The surface covered by this minibinder was a stretch of largely hydrophobic beta strands, with the loops and helices around them, on a helicase ATP-binding domain-containing protein from Prunus yedoensis var. nudiflora. All structures and outcomes here came from a prediction model, and real binding may differ.

Target sequence: MNSLKLLFVCAPTGAGKIKIAMISILHEIAQHFKDGYLHKDEFKIVYVAPMQALAAEVTSTFSHRLSPLNMTVRELTGDMQLSKNELEETQMIVTTPEK

Starting binder, 78 residues: MKEEEEEEEEEELEELFEKYMNKLRARAEKKFREIDKKNGGKTIRIIMIPPEDMDEEDIKSFFKAAEKIIDLILDALQ

In the starting model, binder residues 43 to 49 formed a strand that lay between two target strands, making backbone hydrogen bonds to K5 through A11 on one side and E42 through V48 on the other. The binder's first helix covered the target's L4, L6, F8 and C10, and its second helix reached the target's V46, I93, T95 and P97. Each candidate was made from the baseline, the best design up to that point.

The first candidate combined F17K and D36K and was level with the baseline by the score. Both sites lay in the binder's first helix. F17 had rested on the target's C10, whereas lysine found no steady partner there. D36 had only grazed the target's N2 and S3, and K36 settled against N2. The binder also shifted, trading helix contacts with the target's F8 and C10 for others with L6 and N2. Gains and losses may have cancelled, and the baseline stayed.

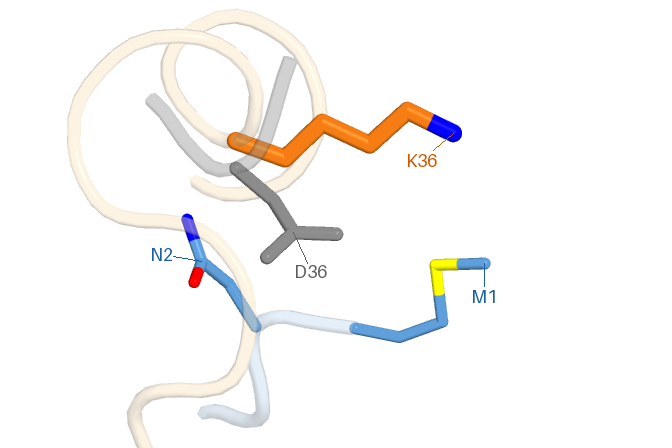
D36K near the target's M1 and N2, with the old binder overlaid on the new pose, the old side chain gray, the new one orange and target residues blue. Only one of the repeated predictions is pictured each time, with dashes for its possible hydrogen bonds; the discussion ignores those that don't recur across predictions.

E29P with E52F was far inferior by the score. In the first helix, E29 had lightly brushed the target's L6, while E52, in the loop after the strand, had touched the target's T13 and formed a salt bridge with its K17. The model could no longer place the binder reliably. Proline tends to break helices and phenylalanine cannot form a salt bridge, so either could have been responsible.

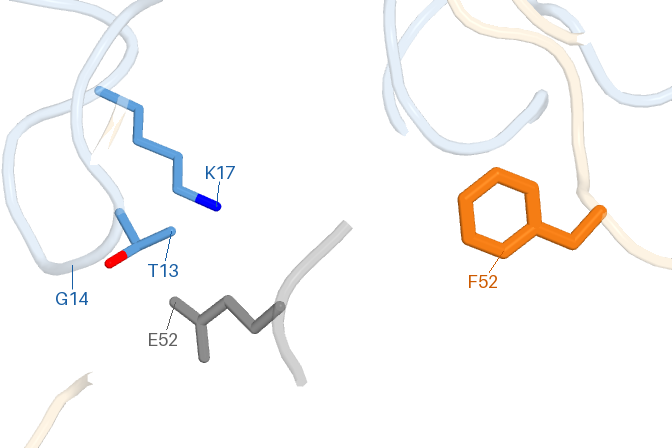
E52F overlaid on the earlier pose, beside the target's T13, G14 and K17.

The pair I73N and Q78M also came out far inferior. I73, in the second helix, had sat against the target's V46 and I93, and the backbone of the terminal Q78 had hydrogen bonded to the target's K84. The new arrangement was uncertain. Methionine could in principle keep a backbone bond, which made a polar asparagine in a hydrophobic patch the likelier cause, although it was not tested alone.

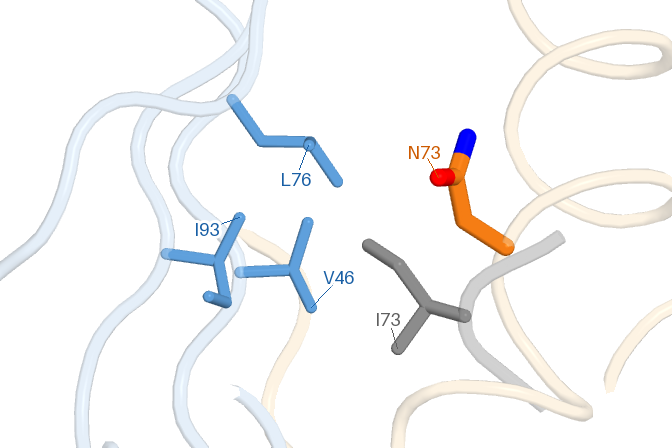
I73N with the target's V46, L76 and I93.

I49L left the score essentially unchanged. At the end of the binder's strand, isoleucine had contacted the target's K17, Y47 and P50. Leucine exchanged P50 for A11 and kept the rest, along with the backbone bond to the target's V48. The site apparently accepted either shape of aliphatic side chain, and I49 was retained.

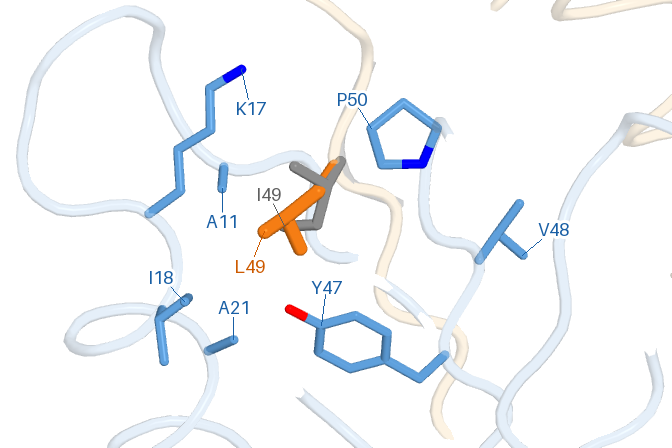
I49L among target residues including A11, K17, Y47, V48 and P50.

By the score, I46Y was far inferior to the baseline. I46 lay in the middle of the binder's strand, with its side chain against the target's L6 and F8 and its backbone bonded to L7 and V9. Tyrosine gave no dependable model of the complex. Its large ring and polar hydroxyl probably fitted poorly in a space suited to a compact hydrophobic group.

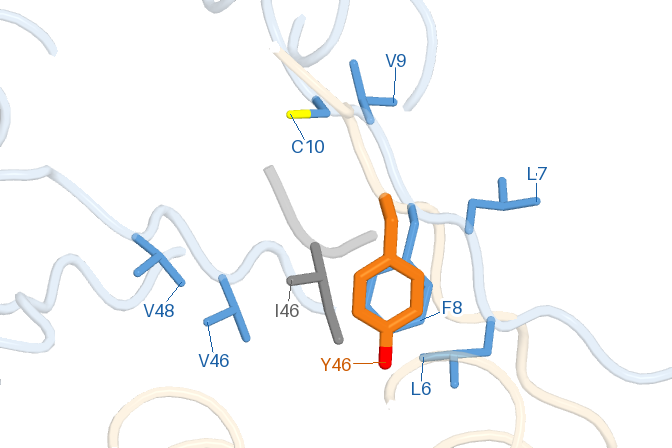
I46Y overlaid on the earlier pose, with target residues including L6, F8, V46 and V48.

At the same position, I46A was inferior too, though by less. The binder's placement was again in doubt. Alanine would leave little to fill the space by the target's L6 and F8, and it favors strands less than isoleucine does. Taken together, the two replacements suggested that this site needed a medium-sized, strand-forming hydrophobic residue.

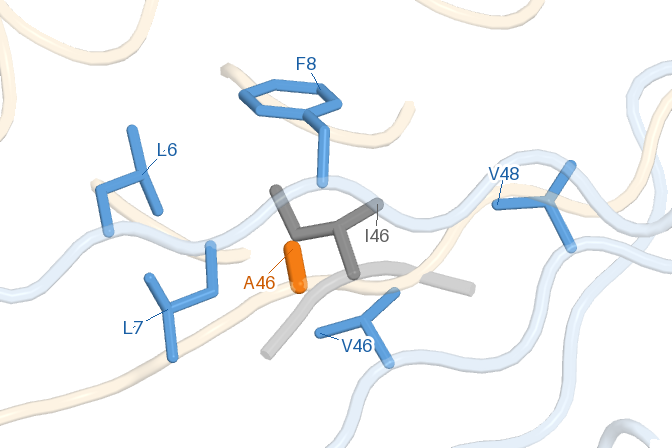
I46A overlaid on the earlier pose, near the target's L6, L7, F8, V46 and V48.

L24D proved inferior by the score. From the first helix, L24 had leaned on the ring of the target's F8, and with aspartate the model did not settle on a trustworthy pose. A short, charged side chain was presumably a poor cover for that aromatic surface.

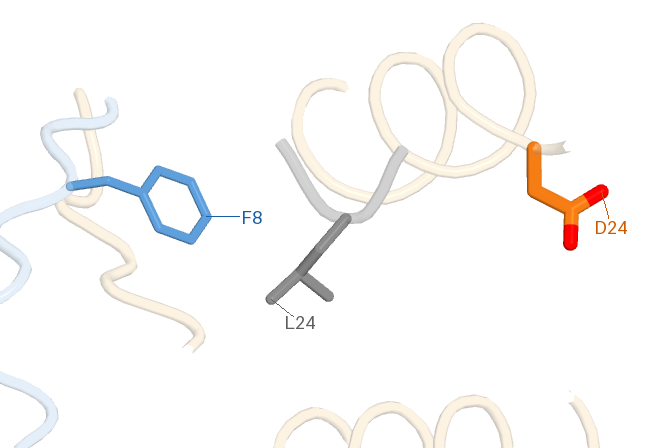
L24D overlaid on the earlier pose, next to the target's F8.

A candidate carrying L24R, M48W and L77F was far inferior. L24 had contacted the target's F8, the strand residue M48 had lain against its F8 and V48, and L77 in the second helix had touched its K44. No reliable complex emerged. Charge beside F8 and added bulk at the other sites were all plausible causes, but their effects could not be separated.

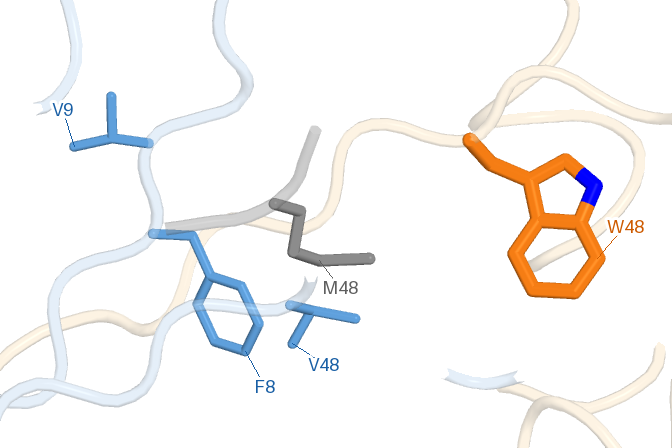
M48W overlaid on the earlier pose, with the target's F8, V9 and V48.

F32Y was superior by the score and became the baseline. In the first helix, phenylalanine had contacted the target's L4, K5 and L6, and tyrosine kept K5 and L6. Elsewhere, the binder's E29 reached the target's L4 and the binder's K42 met the target's E42, while the binder's E52 left T13. Keeping the ring and adding a hydroxyl may have suited this partly polar edge of the site, although no new hydrogen bond appeared to account for the gain.

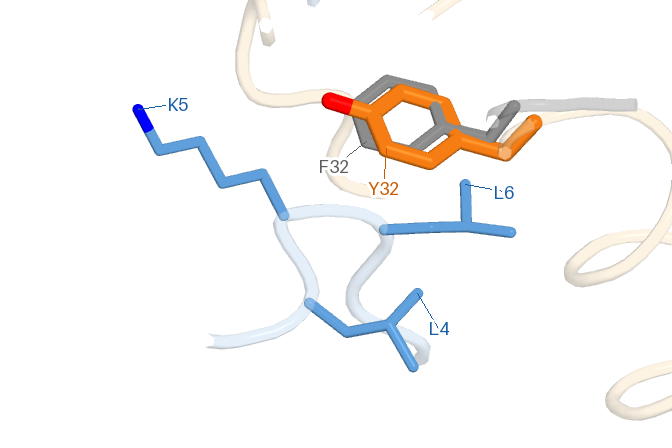
F32Y against the target's L4, K5 and L6.

Together, G41Y, I44E and I69F were far inferior by the score. G41, in the loop before the strand, had made a backbone hydrogen bond to the target's K5. I44 had paired with the target's K5 and L7 and rested on L6, and I69 in the second helix had touched the target's T95. The resulting pose was unreliable. Losing a flexible glycine, putting charge beside L6 or crowding T95 might each have contributed.

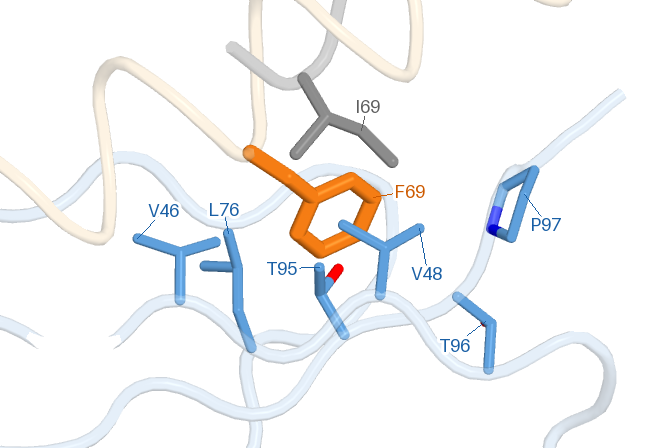
I69F overlaid on the earlier pose, among target residues including V48, T95, T96 and P97.

The strand replacement M48I scored as superior and was carried forward. Like methionine, isoleucine lay against the target's F8 and V48 and kept the backbone bonds to V9 and A11, while the binder's I73 gained a contact with the target's L76. With local contacts unchanged, one possible explanation was that the stiffer, beta-branched side chain steadied the strand.

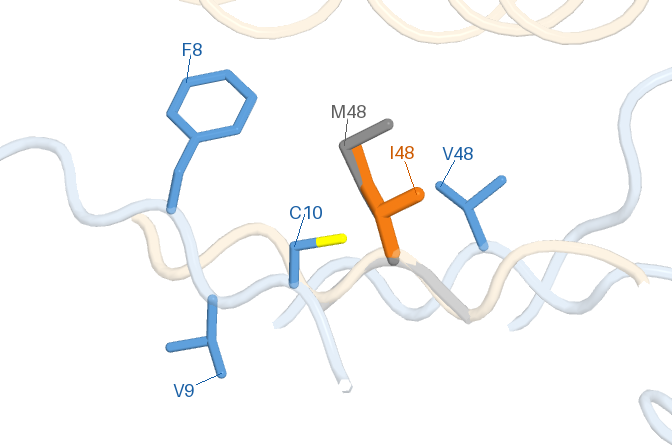
M48I with the target's F8, V9, C10 and V48.

With L72A, the score was about even with the baseline. This leucine in the second helix had only skimmed the target's L76, and alanine made no lasting contact. The side chain seemed to add little to the interface, and the replacement was not adopted.

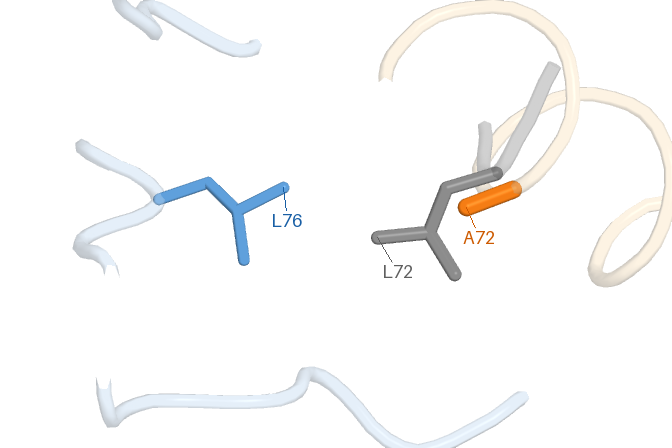
L72A near the target's L76.

M21Q, S61N and L72Q together were superior by the score, and all three entered the baseline. In the first helix, M21 had touched the target's F8 and C10, and glutamine kept only C10. Neither N61 nor Q72, both in the second helix, held a steady target contact. The binder's D36 and F63 gained contacts with the target's L4 and C10, respectively, while its A28 lost F8. Polar side chains may have suited these positions, but the contacts did not clearly explain the gain, and no single replacement could be credited.

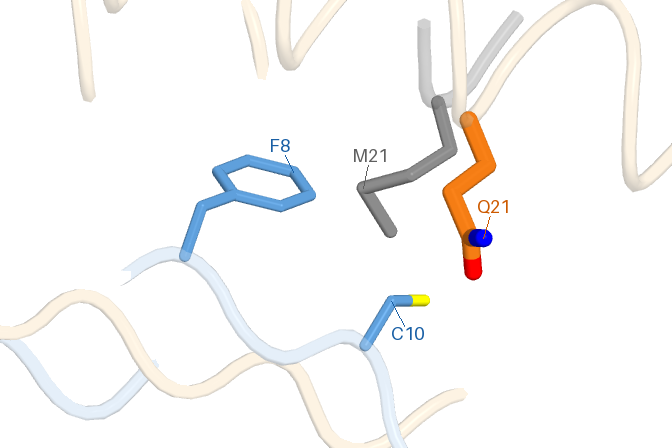
M21Q beside the target's F8 and C10.

K42L was far inferior to this baseline by the score. In the loop leading into the strand, the binder's K42 had lain against the target's E42 and F43, close to the like charge of the target's K44. Leucine would remove that repulsion, yet the model lost confidence in the binder's position. The old contacts offered no clear reason.

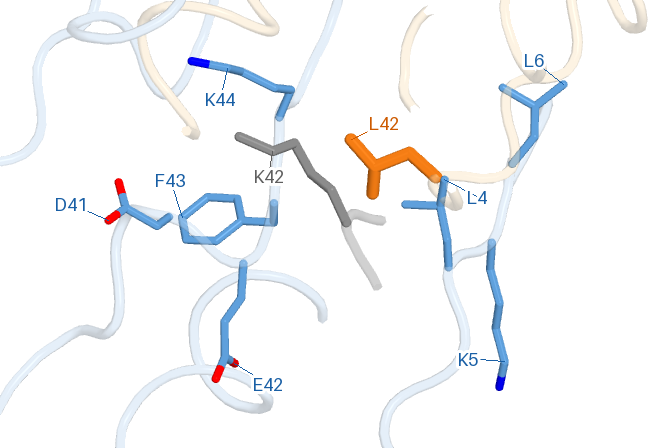
K42L overlaid on the earlier pose, with target residues including E42, F43 and K44.

The score ranked A76F as inferior. Near the end of the second helix, alanine had been only marginally in contact with the target's L87, and phenylalanine pressed against both S83 and L87. The binder's I69 also reached the target's P97, but its T43 lost contact with the target's K5. The ring may have nudged the strand's entry out of place, so that extra contact did not yield a better design.

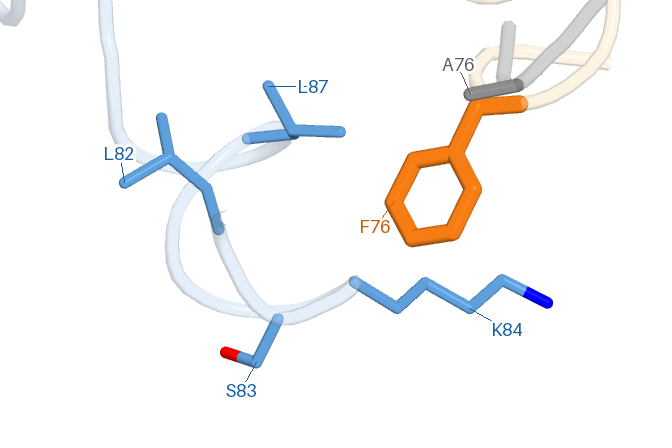
A76F with the target's L82, S83, K84 and L87.

G40S combined with K42L was superior by the score and became the new baseline. Binder position 40 had no stable target contact as either glycine or serine. L42 kept the contacts with the target's E42 and F43, without a positive charge near its K44. The binder's E29 took over from D36 in touching the target's L4. Since K42L alone had fared so poorly on the same baseline, its effect depended on G40S, perhaps because serine restrained the loop in a shape that accommodated leucine. G40S was not tried by itself.

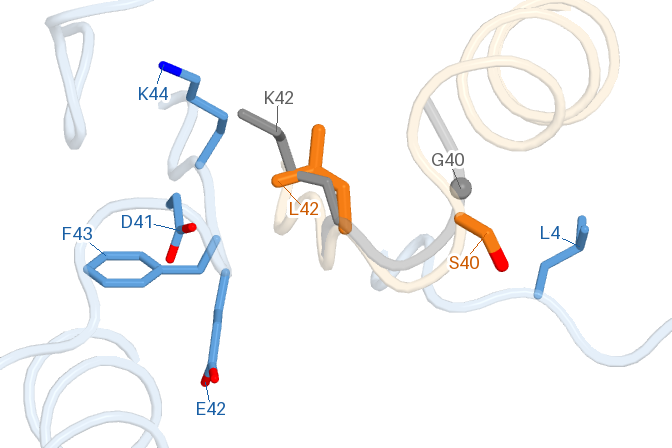
K42L and G40S near the target's L4, D41, E42, F43 and K44.

F17I with G41S turned out far inferior. The binder's F17 had covered the target's C10, and G41 had lain at the fringe of the target's K5 and E42. The complex could not be modelled with confidence. An earlier candidate had lost F17 without penalty, whereas both candidates lacking G41 had scored poorly. This hinted that the loop needed glycine here, though neither candidate isolated it.

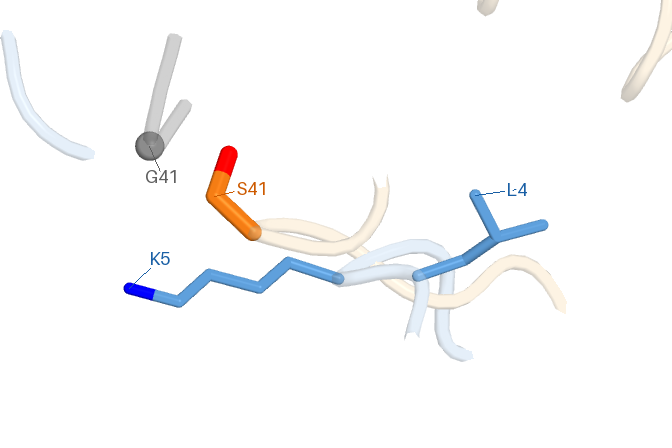
G41S overlaid on the earlier pose, near the target's L4 and K5.

I44V was comparable to the baseline by the score. Valine preserved the strand's backbone bonds to the target's K5 and L7, as well as the contact with L6. A slightly smaller beta-branched residue apparently sufficed, and the baseline kept I44.

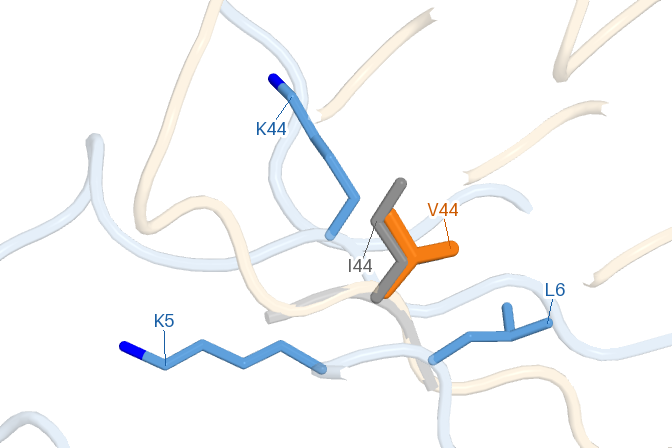
I44V with the target's K5, L6 and K44.

The best design overall carried M21Q, F32Y, G40S, K42L, M48I, S61N and L72Q. It was far superior to the starting binder by the score, and its interface was predicted with confidence.

Final binder: MKEEEEEEEEEELEELFEKYQNKLRARAEKKYREIDKKNSGLTIRIIIIPPEDMDEEDIKNFFKAAEKIIDQILDALQ

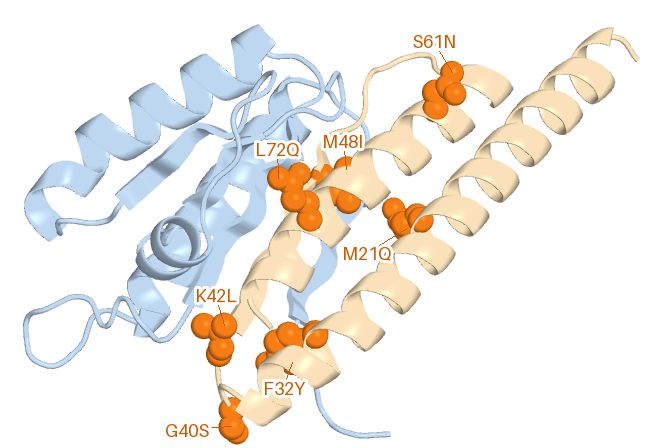
The whole final complex, with the target pale blue, the binder pale orange and side chains that differ from the start shown as orange spheres.

For this target, the predictions favored a binder strand paired on both sides through its backbone and lined with medium-sized aliphatic side chains. That meant isoleucine or valine at binder position 44, isoleucine at 46 and 48, and isoleucine or leucine at 49, facing the target's L6, F8, V48 and Y47. The binder's I47 against the target's I25 and Y47, and its R45 salt bridge to the target's E28, persisted but were never varied. From the helices, the predictions favored leucine at 24 over the target's F8, tyrosine at 32 by its K5 and L6 and, less certainly, a hydrophobic residue at 73 against its V46 and I93. Binder positions 21, 61 and 72 accepted polar amides as a group.

In the loop before the strand, leucine at 42 was favored only alongside serine at 40, and glycine at 41 seemed safest left alone. The predictions argued against tyrosine or alanine at 46, charge at 24 and a bulky ring at 76. Proline in the first helix, charge at 44 and tryptophan at 48 also looked risky, though each was seen only in combination with other replacements.